Interviewer: What is the target, and where does the binder sit?

Designer: It is epididymal secretory protein E1 from Mirini, possibly just one domain of it. The site is a largely nonpolar patch of strands and loops. Structures and effects on binding are all computed here, and none is measured.

Interviewer: The target sequence is: MRPYVILVVLLAIHRCSCVTPHSDCQNLPTFPSVSIGDCTEQPCKLKSGTTVKFDLSILVRGYVTSMKVKVNAYAMGATVAYPLPNDDVCAGLTDAECPLDDGELVNFQLLFPVLDSFPAVPCIATVTVTSDQGVQGCMTASLQVVR

The starting design, an 81-residue minibinder, is: NPNESPPVREARALVIKLRDAVEGGSDDEAPVREVMRLLQEAIRQTDSPEDKHMFKLLYFAAEIRMAMARRTKAEKAAANQ

Structure prediction before any mutation:
Amino acid sequence: MRPYVILVVLLAIHRCSCVTPHSDCQNLPTFPSVSIGDCTEQPCKLKSGTTVKFDLSILVRGYVTSMKVKVNAYAMGATVAYPLPNDDVCAGLTDAECPLDDGELVNFQLLFPVLDSFPAVPCIATVTVTSDQGVQGCMTASLQVVR
Amino acid sequence: NPNESPPVREARALVIKLRDAVEGGSDDEAPVREVMRLLQEAIRQTDSPEDKHMFKLLYFAAEIRMAMARRTKAEKAAANQ
Repeated sequence: MRPYVILVVLLAIHRCSCVTPHSDCQNLPTFPSVSIGDCTEQPCKLKSGTTVKFDLSILVRGYVTSMKVKVNAYAMGATVAYPLPNDDVCAGLTDAECPLDDGELVNFQLLFPVLDSFPAVPCIATVTVTSDQGVQGCMTASLQVVR
Repeated sequence: NPNESPPVREARALVIKLRDAVEGGSDDEAPVREVMRLLQEAIRQTDSPEDKHMFKLLYFAAEIRMAMARRTKAEKAAANQ
């Protein structure tokens, strides 16, 4: 194997996934891994007119048969629910399907449309995943819609 | 969006007008409240899951515009003290 082929393979193997800085919710389970688009520092800049991917890992607690996700935005002194087309986390798992066993590590992808009509203001998003066994994860992140 | 239905396109235009007014310094909540009411009615009447989700996203944008207008009103009141 030529040296430059080995180097290219090693770089591909060592490619780090983007990890987004975020905050945990006090006294609630955390998400082991969070990725918001290509964001590597807060506030995450979200370009209007695009759809942003949220990738979350979940360390499953208990025997889980159903999971739902809620997204809230705190902006301009108000908390506003962000509407999801489907809040069913089980349907959005990328590498598993419900039911889930205690201690499984699973991955969930959320598509987050940022319309051109969205205000270009700072906000704090709170993402909470709740199952029939209780809260499975909660996080907050500072976001800024940009044009 | 070229696949956007005419009712969604009309609703988006209304929300963009709110954006322009509120970013221009409007503290008037009444037009925001009216657009929110129209969006809630559209959500109740729409059978298309895709259109319903788009109306909800526009409603979300309008809710933040309401908060912005309220902040502007409070800032103007404080400046008059």

How do they meet?

Designer: The binder's helix 3 lies across the patch, while helix 1 reaches the target's D116 and R147. Each step is compared with the reference, the best design so far, and changes carry forward only if they beat it.

Interviewer: The first step is A67D, on helix 3, where the alanine touches the target's M76. What happens?

Designer: It is predicted to impair binding severely, and no reliable pose emerges. A charge beside methionine probably sheds water without gaining a partner.

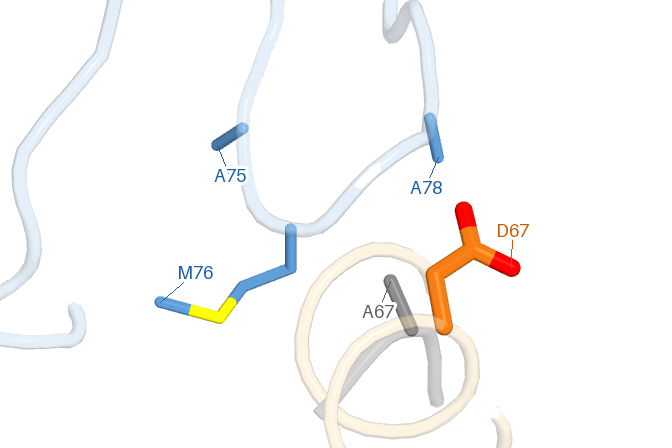
A67D, overlaid on the reference pose near target A75, M76 and A78, with the old side chain gray, the new one orange and target residues blue. The close-ups each come from a single predicted structure, whose polar contacts are dashed; the text counts only contacts that most of the models share.

Interviewer: F60, in the same helix, rests against the target's A73, V80, A81, Y82, P83 and F118. What about F60V?

Designer: That is computed to be unfavorable. Valine keeps only P83, and seems too short to cover the surface beneath the ring.

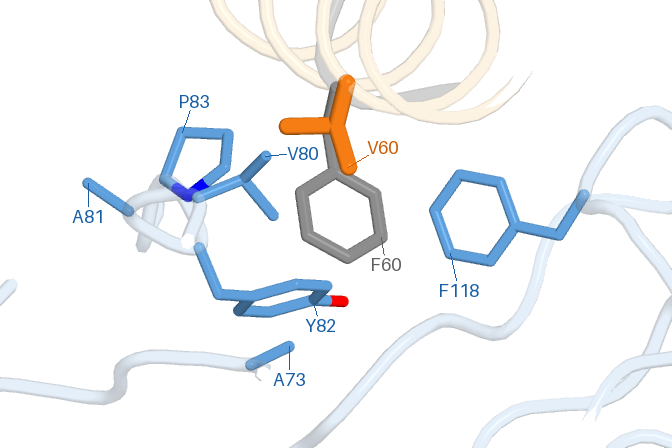
F60V with target A73, V80, A81, Y82, P83 and F118.

Interviewer: And F60I, putting isoleucine on that same surface?

Designer: The predicted impairment is large. Isoleucine reaches the target's V80, Y82, P83 and F118, and the binder's I64 picks up target A75 and M76. A branched chain may fit poorly where a flat ring lay, but the contacts don't explain why it fares worse than valine.

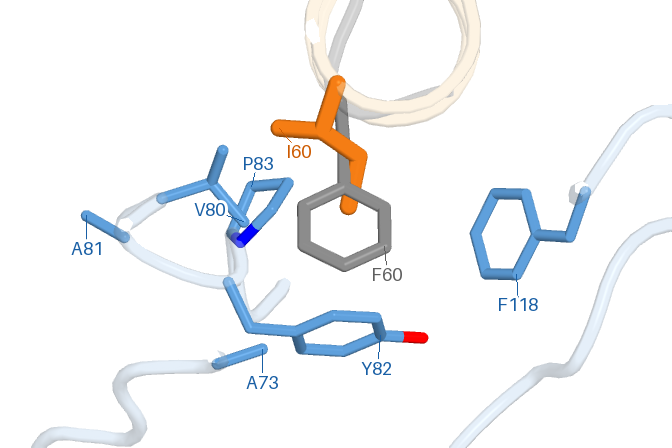
F60I among target A73, V80, A81, Y82, P83 and F118.

Interviewer: L57 nestles among the target's Y82, P83, P113, L115 and F118. What does L57K do?

Designer: It is computed to be highly unfavorable. The binder shifts to another pose, where lysine only grazes the target's S17, V19, S33, S35 and D55. The original hydrophobic cluster probably cannot accommodate a charge.

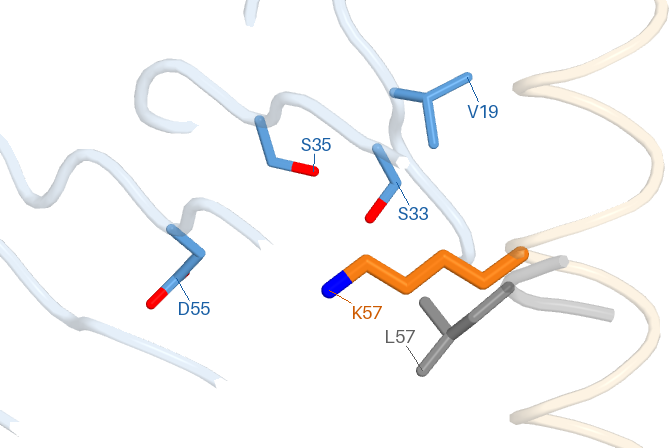
L57K near target V19, S33, S35 and D55, with the old binder overlaid on the new pose.

Interviewer: How does F60R fare, replacing the ring that lies against target V80 through P83?

Designer: It is predicted to impair binding greatly, leaving no dependable pose. Arginine has a flat end, but a charged one, which likely suits this nonpolar surface poorly.

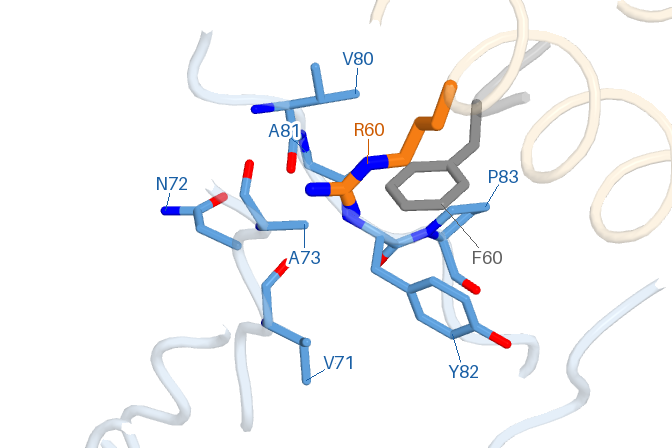
F60R overlaid on the reference pose near target A73, V80, Y82 and P83.

Interviewer: Now K56M with F60Q. The lysine and the ring both touch the target's P83.

Designer: Together they are computed to be strongly unfavorable. The binder relocates, with M56 against target V9 and Q60 against target V19. Given the earlier steps, I suspect the lost ring, though the methionine's effect can't be separated.

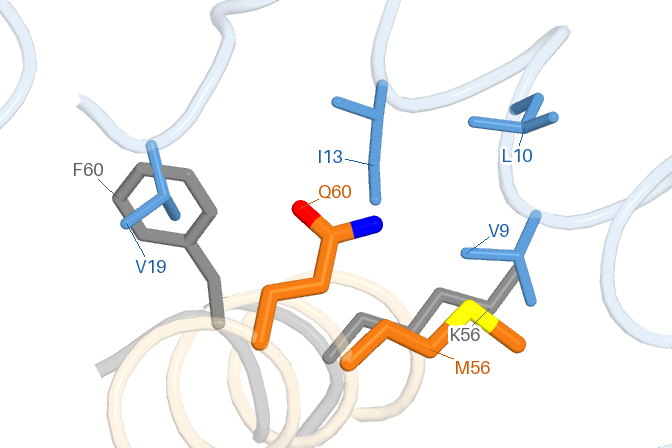
K56M and F60Q near target V9, L10, I13 and V19, with the old binder overlaid on the new pose.

Interviewer: On helix 1, R19 hydrogen-bonds to the backbone of target D116 and sits near the like-charged R147. What about R19K?

Designer: Predicted binding is essentially unchanged, so the reference stays. Lysine merely brushes D116. Either the hydrogen bond matters little, or reduced repulsion from R147 offsets its loss.

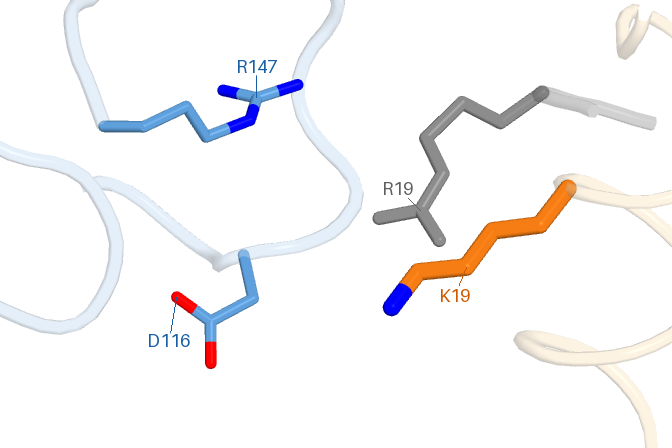
R19K with target D116 and R147.

Interviewer: And K56R, where the lysine leans on the target's P83?

Designer: That is computed to be about neutral, and lysine stays. Arginine also leans on P83, presumably offering a similar hydrocarbon stem and the same charge.

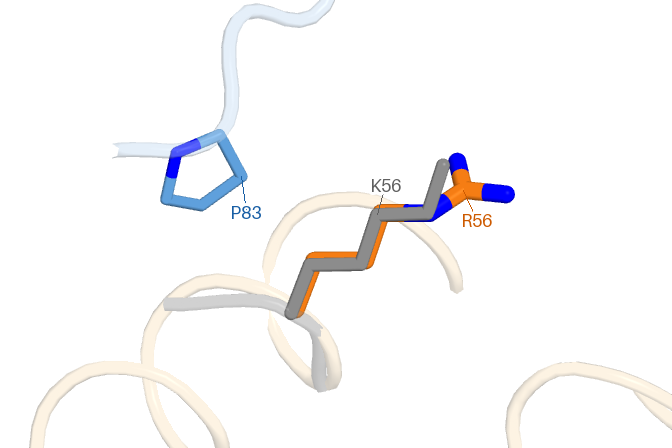
K56R beside target P83.

Interviewer: I64, on helix 3, contacts the target's P119. What follows from I64Y?

Designer: Binding is predicted to be badly impaired. The binder adopts a different pose, with tyrosine against target P21 and H22 and hydrogen-bonded to the H22 backbone. The ring may be too bulky for the original space.

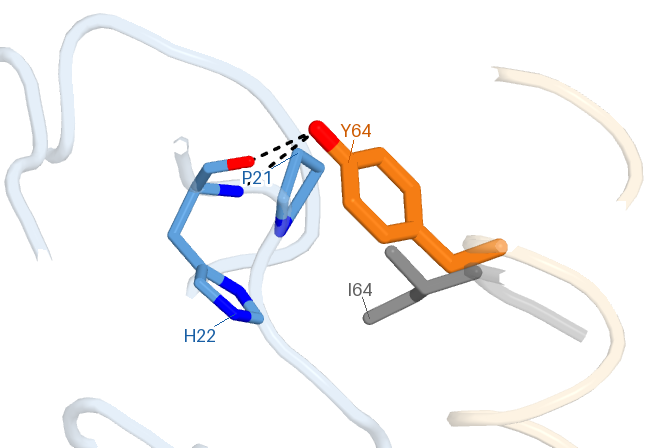
I64Y near target P21 and H22, with the old binder overlaid on the new pose.

Interviewer: Take L57S, at the leucine surrounded by target Y82, L115, F118 and their neighbors.

Designer: It is computed to be very unfavorable, with no convincing pose. Small, polar serine probably leaves the cluster unfilled. Like lysine, it cannot supply leucine's compact hydrophobic bulk.

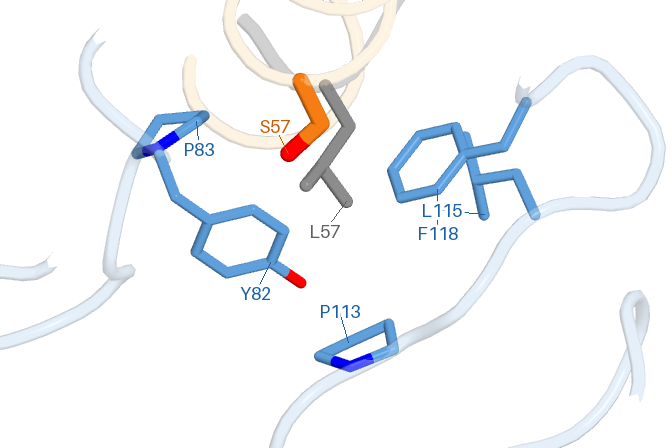
L57S overlaid on the reference pose among target Y82, P83, P113, L115 and F118.

Interviewer: Next, K56A with A67W. The old residues touch the target's P83 and M76, respectively.

Designer: This pair is predicted to improve binding, and it becomes the reference. A56 still touches P83, W67 lies against target A78 instead of M76, and the binder's I64 gains target V80. Tryptophan may cover nonpolar surface that aspartate could not, while position 56 seems not to need a long chain. Neither change appears alone, so the credit can't be assigned.

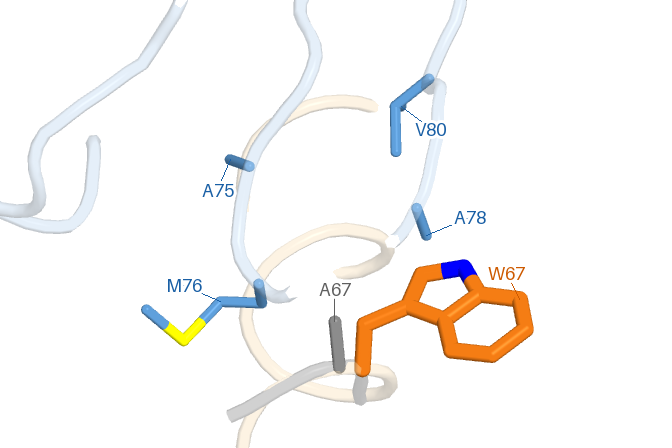
A67W with target A75, M76, A78 and V80.

Interviewer: In that reference, H53 on helix 3 hydrogen-bonds to the backbone of target P83 and touches P83, L84 and P85. What about H53F?

Designer: The computed effect is sharply unfavorable, and the pose becomes uncertain. Phenylalanine keeps a ring but cannot make that hydrogen bond, which may help position the helix.

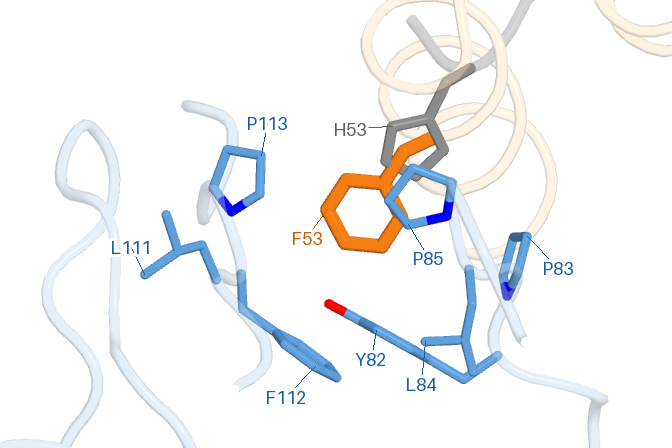
H53F near target Y82, P83, L84, P85 and P113.

Interviewer: E63, further along that helix, touches the target's V80. How does E63W do?

Designer: It is predicted to impair binding heavily, with no trustworthy pose. Tryptophan might crowd the target's strand, but the original contact alone doesn't explain so large an effect.

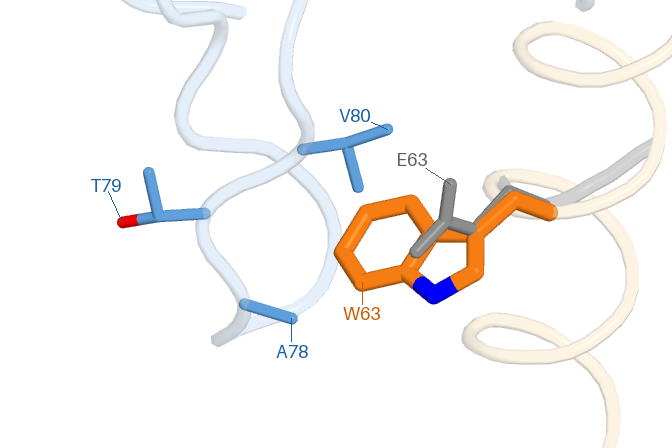
E63W overlaid on the reference pose near target A78, T79 and V80.

Interviewer: Consider L57E with I64V. The leucine fills the cluster around target F118, and the isoleucine now touches target V80 and P119.

Designer: The combination is computed to be deeply unfavorable, and no pose can be relied on. Burying glutamate is the likelier cause, in line with lysine and serine at 57. What valine would do alone is unknown.

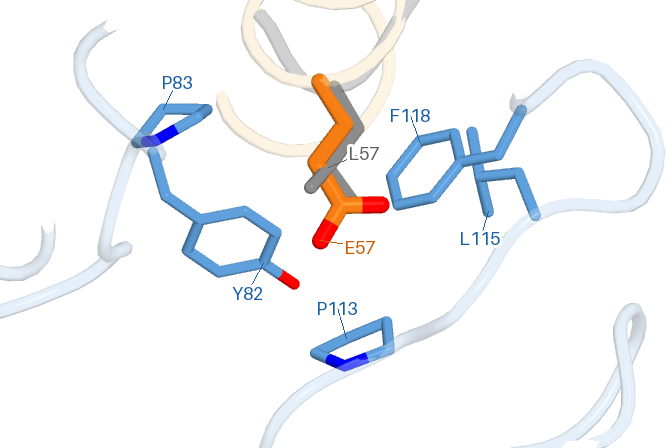
L57E overlaid on the reference pose among target Y82, P83, P113, L115 and F118.

Interviewer: What about F60L, where the ring still spans target A73, V80 through P83, and F118?

Designer: A large impairment is predicted, again without a settled pose. Leucine is hydrophobic too, so the ring's shape appears to matter as well as its oiliness.

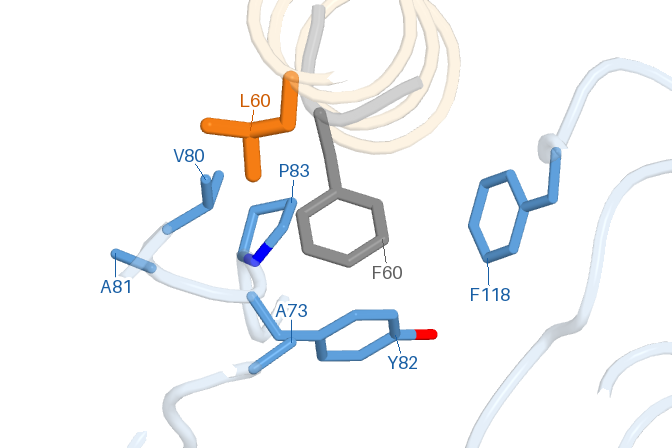
F60L overlaid on the reference pose near target A73, V80, Y82, P83 and F118.

Interviewer: Then L58I with F60W. L58 touches the target's L115, and F60 covers its usual surface.

Designer: They are computed to be markedly unfavorable. I58 hardly reaches L115. W60 retains the ring's partners except A81, and the binder's V15 gains target S117. The larger ring may fit poorly, or the weaker L115 contact may be costly; this step can't distinguish them.

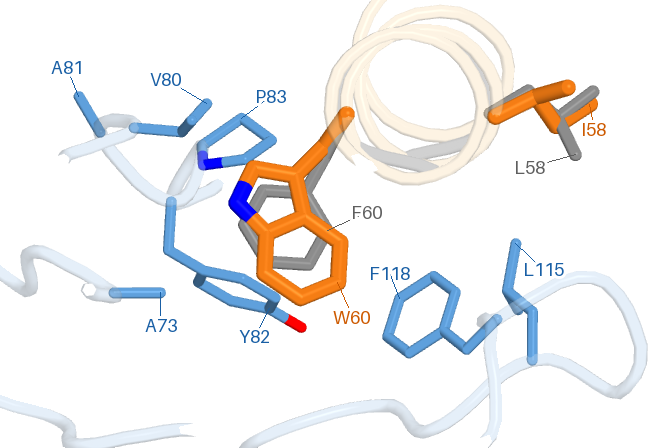
L58I and F60W with target A73, V80, Y82, P83, L115 and F118.

Interviewer: A61 faces the target's F118 from helix 3. What does A61E do?

Designer: It is predicted to impair binding, even though glutamate hydrogen-bonds to target S117 and touches S117, F118 and P119. Confining a charge beside nonpolar residues probably costs more than those contacts return.

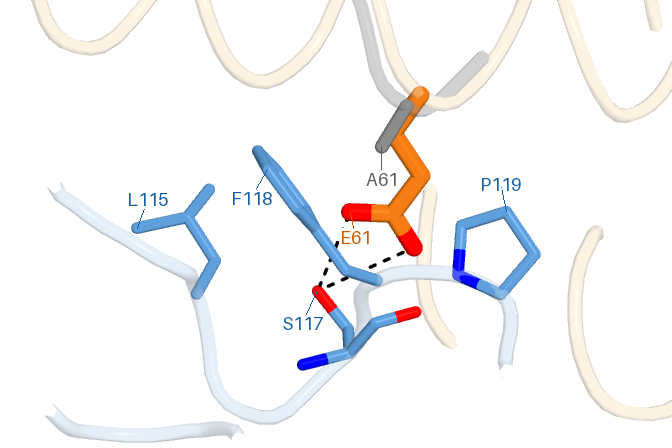
A61E with target L115, S117, F118 and P119.

Interviewer: And R65L? In the reference, that helix 3 arginine rests on the target's P119.

Designer: It is computed to be favorable and becomes the reference. Leucine keeps P119. On helix 1, R12 gains a salt bridge with target D116, and V15 and I16 meet target S117, while the binder's I64 loses target V80. Leucine probably suits the proline better and lets helix 1 settle closer. It also removes a positive charge that lay near target R147 in the starting design.

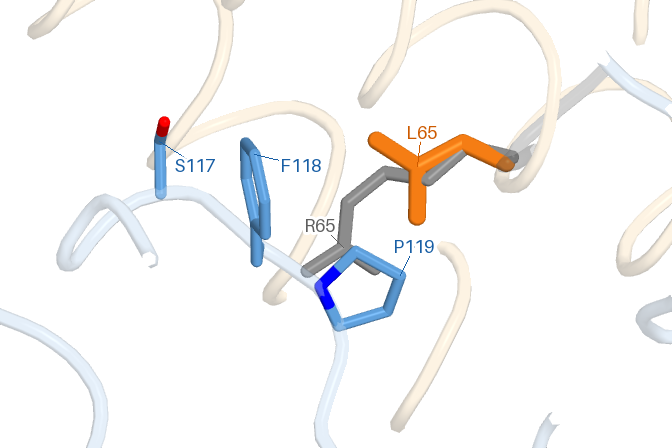
R65L with target S117, F118 and P119.

Interviewer: Which design comes out best overall?

Designer: The one carrying K56A, A67W and R65L. It is predicted to bind better than the start, with a confidently modelled interface. Its sequence is: NPNESPPVREARALVIKLRDAVEGGSDDEAPVREVMRLLQEAIRQTDSPEDKHMFALLYFAAEILMWMARRTKAEKAAANQ

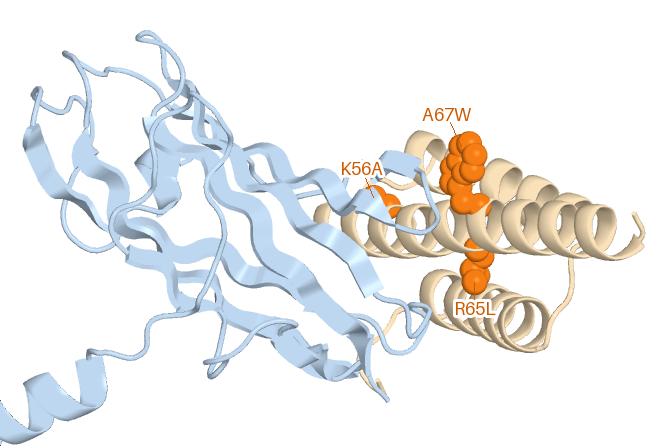
The whole final complex, with the target pale blue, the binder pale orange and side chains that differ from the start as orange spheres.

Interviewer: So what does this target want from a binder?

Designer: The predictions favor a helix with a closely fitted hydrophobic face. The binder's L57 and F60 carry the center, with leucine in the target's Y82, L115 and F118 cluster and phenylalanine over V80 through P83. Beside them, the predictions favor histidine at 53 for its backbone hydrogen bond, a small nonpolar residue at 61, and medium aliphatic chains at 64 and 65 against target P119.

Tryptophan at 67 and alanine at 56 are favored as a pair. Position 19 accepts lysine or arginine, and helix 1 offers modelled salt bridges from R12 to target D116 and from E23 to target R147.

The predictions argue against polar or charged residues at 57, any of the tried replacements at 60, acids at 61 or 67, and large aromatics at 63 or 64. Extra contacts do not appear to make up for a poor fit or a buried charge.